The target was a HicB family toxin-antitoxin system protein from Rhodococcus.

Target sequence: MSTTYTVSVTRDGEWWMVAVPELDALTQARRLGDVDTAARELVALETGTALDEVSIDVHVELTAGDGDLTARVADLRARRERIEVEEAKVRDDTATFARELAAARVPVRDIATLLGVTFHRVSRLVNT

Starting minibinder: MKTKREREREFVETRLKIMLRAAAFVEEKATRFLESGSPADRERAERAISDFQAILARNLDWLEELVRSQ

Backbone model:
Amino acid sequence: MSTTYTVSVTRDGEWWMVAVPELDALTQARRLGDVDTAARELVALETGTALDEVSIDVHVELTAGDGDLTARVADLRARRERIEVEEAKVRDDTATFARELAAARVPVRDIATLLGVTFHRVSRLVNT
Amino acid sequence: MKTKREREREFVETRLKIMLRAAAFVEEKATRFLESGSPADRERAERAISDFQAILARNLDWLEELVRSQ
């Protein structure tokens, strides 16, 4: 049974501080992209385990002034995800309605005008 | 609150410890394999060697970057 260690990441000056509280261990990384690797190596050091057997859960805390940047990043990511889901739904509904209109013998060019999409898009949807 | 130099020193110290532990891990696993001859111990030794190579390359690059940034 492998243990998953919590890794707490904060910004301090030019460094990303990488803490593993459960092991009372700390290291640093220059780039956020290096944090995962730096943390895995620290855990391997402290536990005496092979690098690929290390399990970590990384939490980045972004604080600047008001201390609320983590929530702002999470909100933006959630909003992006919701937009992606809605775009997929509209894409699916557009395809369904285009096929219904074609079955009702509406010409492809007129379907394109009705749905606000290109002629080529409609042609692909109704001919496949 | 630690100074910039103190943070740099801590970074070097930790990365050196990691490289040294990786080397010691190779010794441990290789010795175990030479004593047992088992396929499982062979695999552990090979993995330790691979990890050591990766850890060295990565950490020496980071240390070189730090030295050049001075």

Every structure here was generated by a model, and every effect on binding was predicted from those structures rather than measured.

The first mutant carried the binder swaps F11V and I18Y, and its predicted affinity declined sharply. In the parent sequence, binder F11 had rested against target W15 and Q28, and I18 against target E41 and L45. The mutant could not be placed reliably. Valine may have left a gap, or tyrosine may have crowded the target helix.

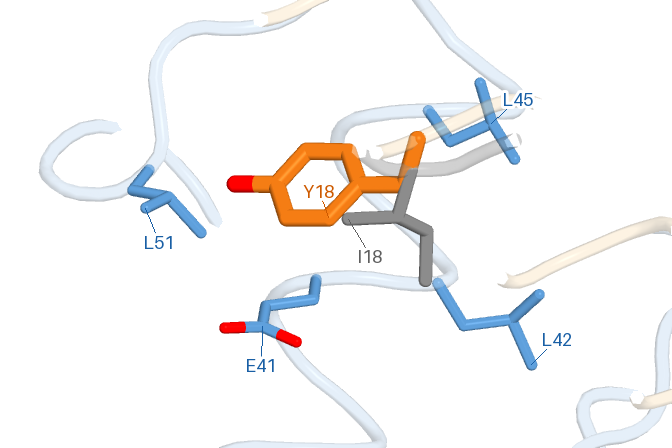
Binder swap I18Y, with the old side chain gray, the new one orange, and target E41, L42, L45 and L51 blue. Here and below, any dashes link polar atoms that lie close in one sampled model; a bond that most other predictions lack is treated as absent in the text.

Per the model, D51M with I55H probably lowered affinity a great deal. Binder D51 had hydrogen-bonded to the backbone of target L51, while I55 lay against target E41 and L51. The mutant sat differently, with its methionine on target M17 and L26 and its histidine bonded to the L26 backbone. Methionine cannot replace aspartate's hydrogen bond, which may have helped dislodge the binder's second helix.

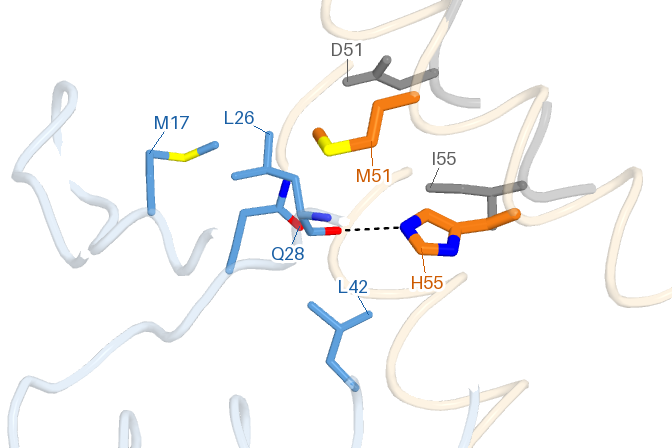
D51M and I55H near target M17, L26, Q28 and L42, with the old binder laid onto the new pose.

For T14N with D51F, predicted binding was far lower. Binder T14 had only grazed target L26, T27 and L42, whereas D51 had its backbone bond to target L51. No dependable arrangement emerged, but phenylalanine cannot make that bond either, so the same loss may have mattered.

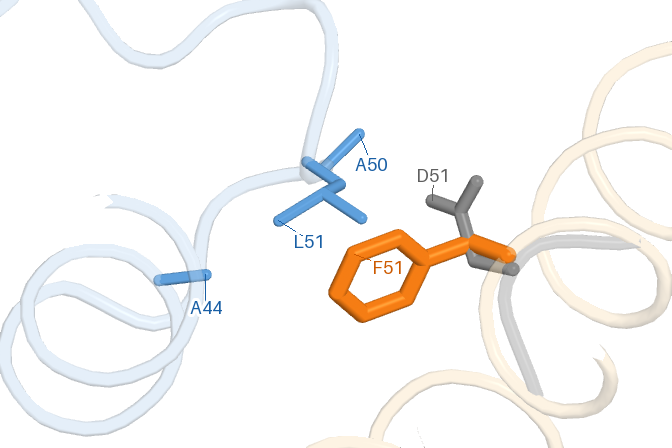
D51F laid onto the earlier design's pose, beside target A44, A50 and L51.

R15I with S69D was a probable impairment. Binder R15 had made a salt bridge with target E41 and hydrogen bonds to target T27 and the A38 backbone. Isoleucine held no lasting contact, and the binder shifted. Near the binder's end, D69 paired with target R30 but also approached the like-charged target E14, apparently a poor trade for the arginine's network.

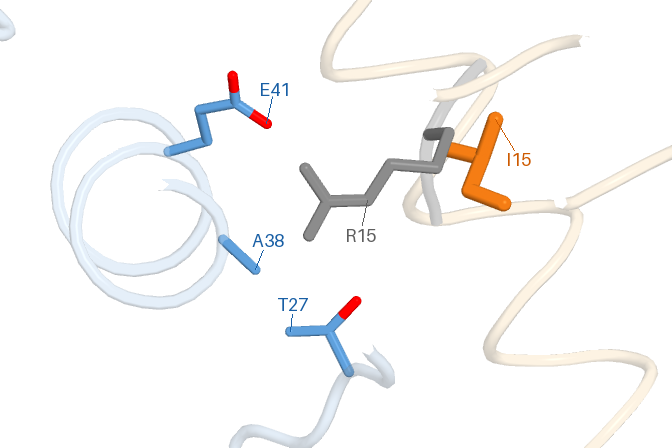
R15I beside target T27, A38 and E41.

For the E10G and N59D mutant, computed affinity fell steeply. Binder E10 had hydrogen-bonded to target Q28, and N59 to target E41. The model found no convincing placement. Glycine may have loosened the first helix, and aspartate would have put a negative charge beside the target's glutamate.

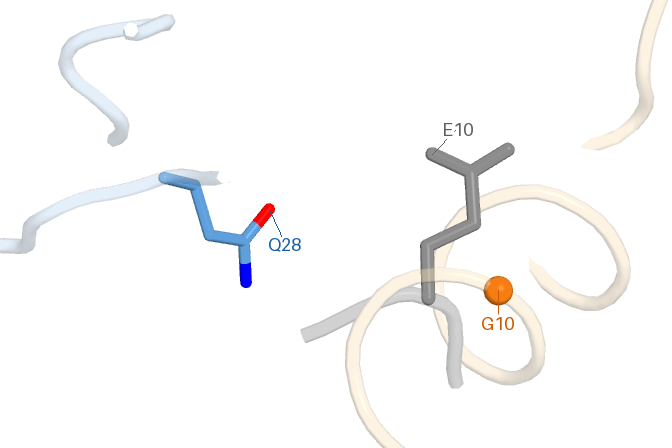
E10G beside target Q28.

According to the model, R47D with I55Y probably cost much of the affinity. Binder R47 had formed a salt bridge with target D52, so reversing its charge could have turned attraction into repulsion. Tyrosine may also have been too large for isoleucine's place against target E41 and L51. No trustworthy complex was available to check either idea.

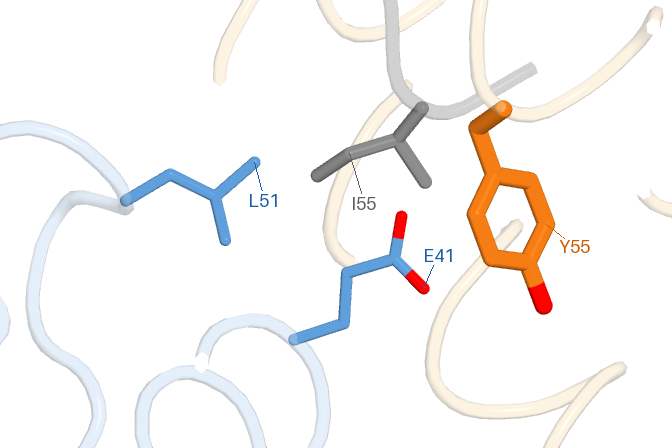
I55Y beside target E41 and L51.

With F11N and R21Q, expected binding was much lower. The swaps removed the binder's aromatic ring from target W15 and Q28 and shortened the side chain that had leaned on target L45. The mutant's placement was uncertain, but smaller polar groups plausibly covered tryptophan and leucine poorly.

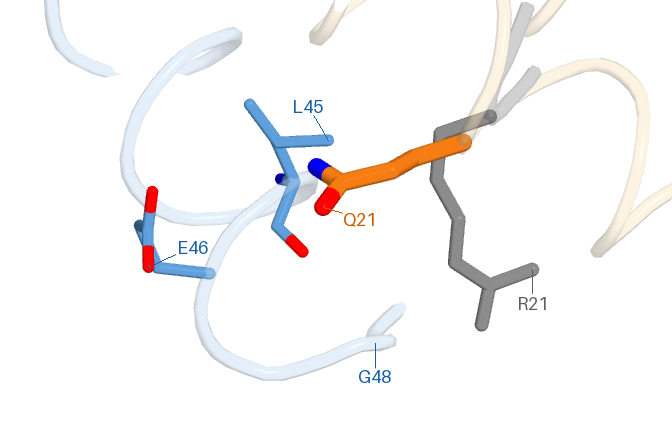
R21Q laid onto the earlier design's pose, near target L45, E46 and G48.

F25W with R58N came out as a probable large impairment. Binder F25 had touched target A50, while R58 lay along target T37 and made a salt bridge with E41. Asparagine has neither arginine's reach nor its charge, and tryptophan adds bulk. Either could explain why the model settled on no clear complex.

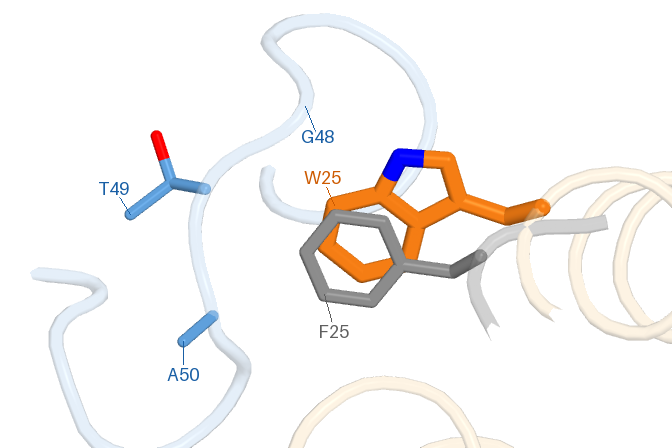
F25W beside target G48, T49 and A50.

For the F25H and N59S mutant, predicted affinity improved. Where phenylalanine had touched target A50, binder H25 rested on target L45 and hydrogen-bonded to its backbone. Helix ends expose backbone carbonyls, which may have suited histidine. Binder S59 gave up the bond to target E41, suggesting that it was dispensable, and binder T14 settled against target T27 and Q28. This mutant became the parent sequence.

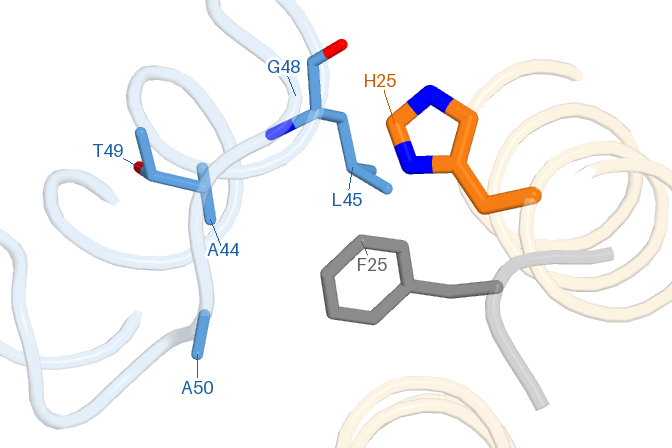
F25H among target A44, L45, G48, T49 and A50.

Per the model, T14G with I18L probably left affinity about the same. Leucine kept isoleucine's hydrophobic contact with target L45, while glycine lost threonine's contacts with target T27 and Q28. Binder R21 gained a contact with target E46, but binder R15 lost its bond to target T27, and binder R47 its bridge to target D52. Those losses seemed tolerable here. The parent sequence was kept.

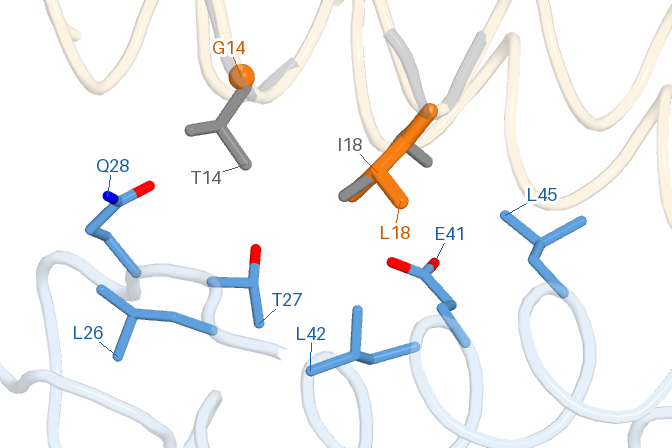
I18L and T14G with target L26, T27, Q28, E41, L42 and L45.

For R7Q with E10R, modelled binding was far lower. Binder R7 had lain across target D12, G13 and W15, forming a salt bridge with D12. Glutamine still touched W15 and hydrogen-bonded to D12, but without the charge pairing, which may have been important. Binder R10 reached target L26, where glutamate had only brushed target Q28.

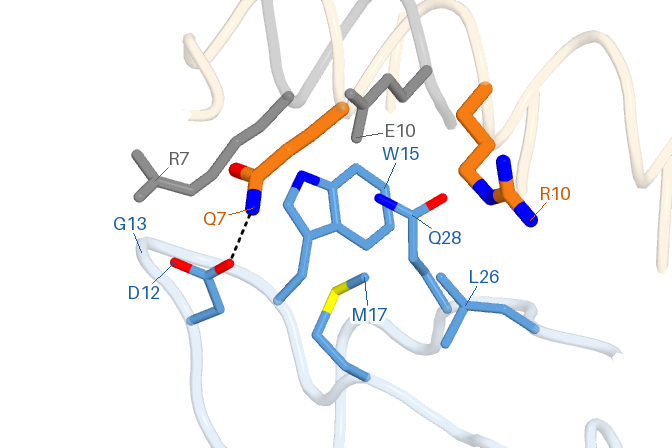
R7Q and E10R with target D12, G13, W15, M17, L26 and Q28.

A30V with W62D was a probable severe impairment. Binder position 30 made no lasting target contact before or after. Binder W62, however, had covered target D34 and A38, and its replacement set a negative charge near D34. Lost packing and added repulsion seemed the likelier cause, though valine could also have disturbed the binder's helix.

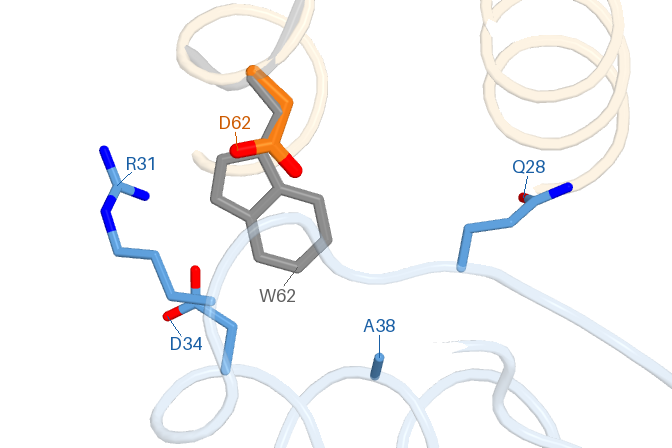
W62D near target Q28, R31, D34 and A38.

For the K4E and H25R mutant, predicted affinity held roughly steady. Binder R25 exchanged histidine's contacts with target L45 for hydrogen bonds to the backbone of target A44 and T49. Binder K4 had hardly reached target E14, whereas E4 sat against that like charge and bonded to target W15. Gains and losses may have cancelled, and neither swap was kept.

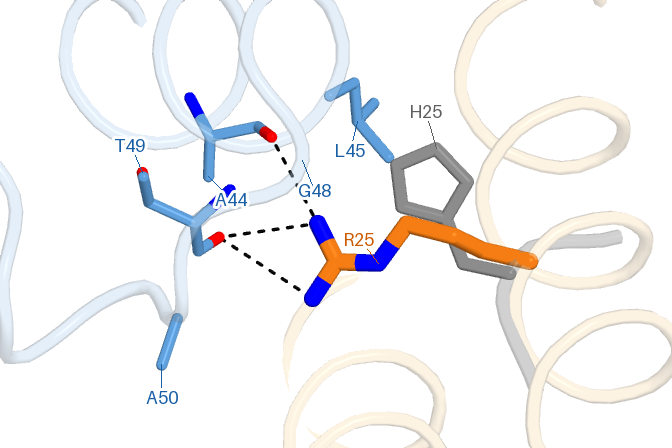
H25R among target A44, L45, G48, T49 and A50.

In the model, E8D with H25M probably boosted affinity. Binder E8 had only skimmed target W15, but the shorter aspartate hydrogen-bonded to it. Methionine lost histidine's backbone bond yet fitted against target L45 and G48, perhaps helped by its flexible, nonpolar chain. Binder K29 also gained a bond to the backbone of target G48. Both swaps entered the parent sequence.

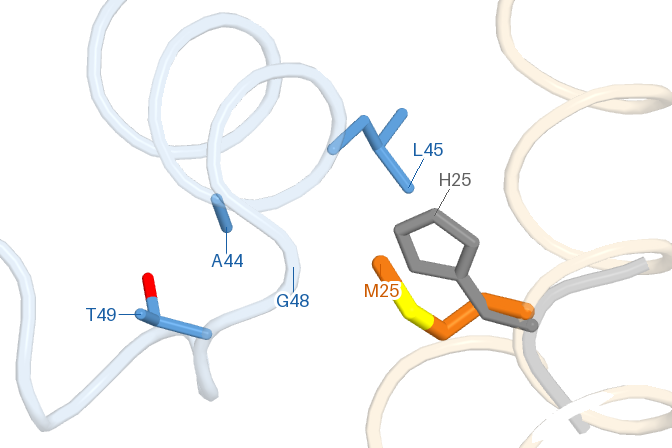
H25M beside target A44, L45, G48 and T49.

For R15N with M25Q, computed binding was much lower. Asparagine was probably too short to keep binder R15's bond to target T27, and it lacked the charge to pair with target E41. Glutamine made the side chain facing target L45 and G48 polar. The mutant had no reliable placement, so its own contacts remained unknown.

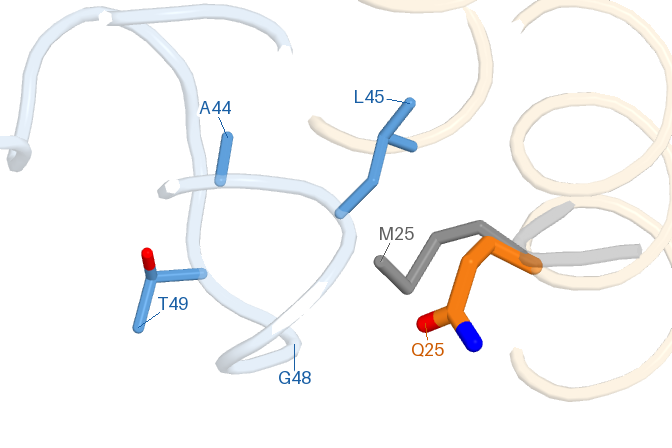
M25Q laid onto the earlier design's pose, beside target A44, L45, G48 and T49.

R15N with M25Y amounted to a probable major impairment. Neither new side chain kept a stable contact, so the links these positions had made to target T27, E41, L45 and G48 were gone. The binder shifted, and its R7 no longer lay against target D12, G13 and W15. The shared R15N was a plausible culprit in both mutants, but it was never tried alone.

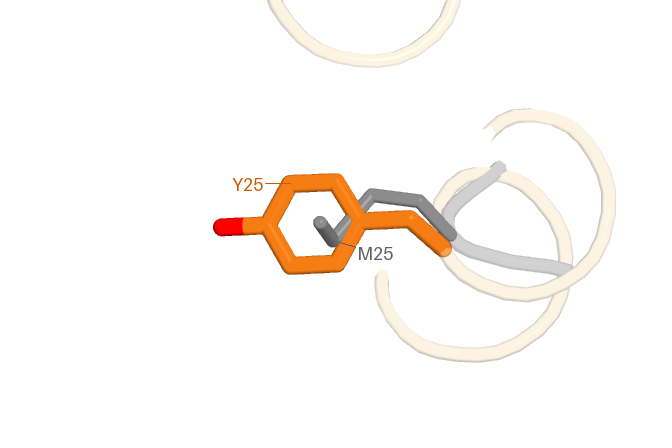
M25Y with the old binder laid onto the new pose and no target residue close enough to draw.

For the I55S and E65W mutant, predicted affinity declined. Binder I55 had nestled against target E41 and L45, whereas serine scarcely reached E41. Binder W65 traded a salt bridge with target R31 for contacts with target E14, W15 and R30. The binder shifted and its R7 lost packing, so the new aromatic surface apparently did not cover the losses.

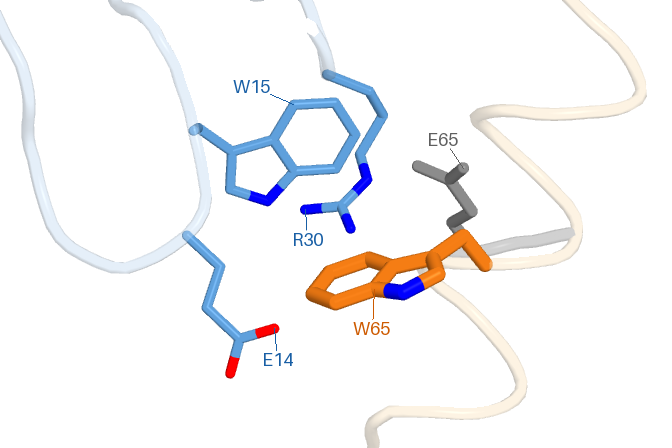
E65W near target E14, W15 and R30, with the old binder laid onto the new pose.

Per the model, M25Y with L66F probably lowered affinity greatly. Binder F66 leaned on target W15, which leucine had only grazed, but Y25 lost methionine's hold on target L45 and G48. Again the binder moved and its R7 lost packing. The rigid tyrosine may have fitted poorly, although the starting design had accommodated phenylalanine there.

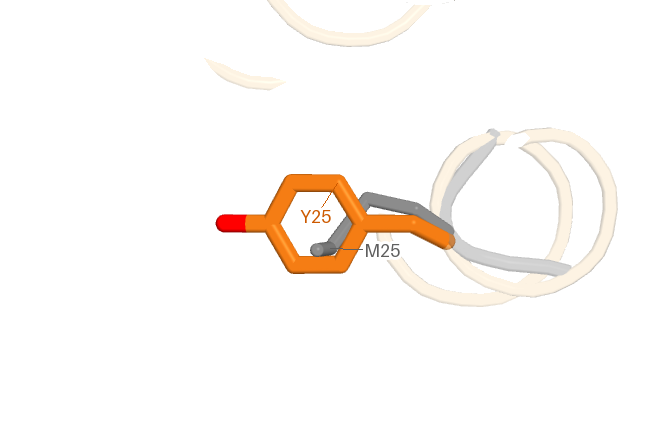
M25Y in the mutant with L66F, with the old binder laid onto the new pose and no target residue within drawing distance.

The best design overall carried E8D, F25M (by way of histidine) and N59S. It was predicted to bind better than the starting design, with a confidently modelled interface.

Final sequence: MKTKRERDREFVETRLKIMLRAAAMVEEKATRFLESGSPADRERAERAISDFQAILARSLDWLEELVRSQ

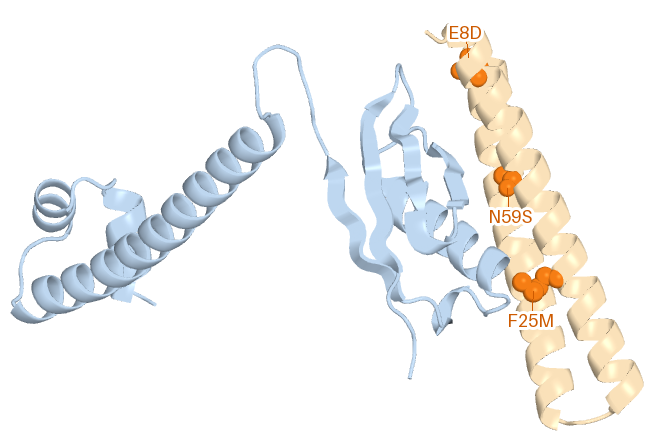
The final complex, with the target pale blue, the binder pale orange and side chains that differ from the start as orange spheres.

Because the swaps always came in pairs, the lessons for single positions remained inferences. On the binder's first helix, the predictions favored arginines at 7 and 15 to meet target D12 and E41, an aromatic ring at 11 and a short hydrogen-bond acceptor at 8 for target W15, and isoleucine or leucine at 18 for target L45. At binder position 25, beside target L45 and G48, the best design used methionine, while histidine and arginine were also accommodated.

On the second helix, they favored arginines at 47 and 58 for target D52 and E41, aspartate at 51 for the backbone of target L51, isoleucine at 55 against target E41 and L45, tryptophan at 62 over target D34 and A38, and glutamate at 65 for target R31. A small serine sufficed at binder position 59.

The predictions argued against shortening the salt-bridging arginines, placing acids opposite target D34, E41 or D52, shrinking binder F11 or W62, and putting tyrosine at binder positions 18, 25 or 55.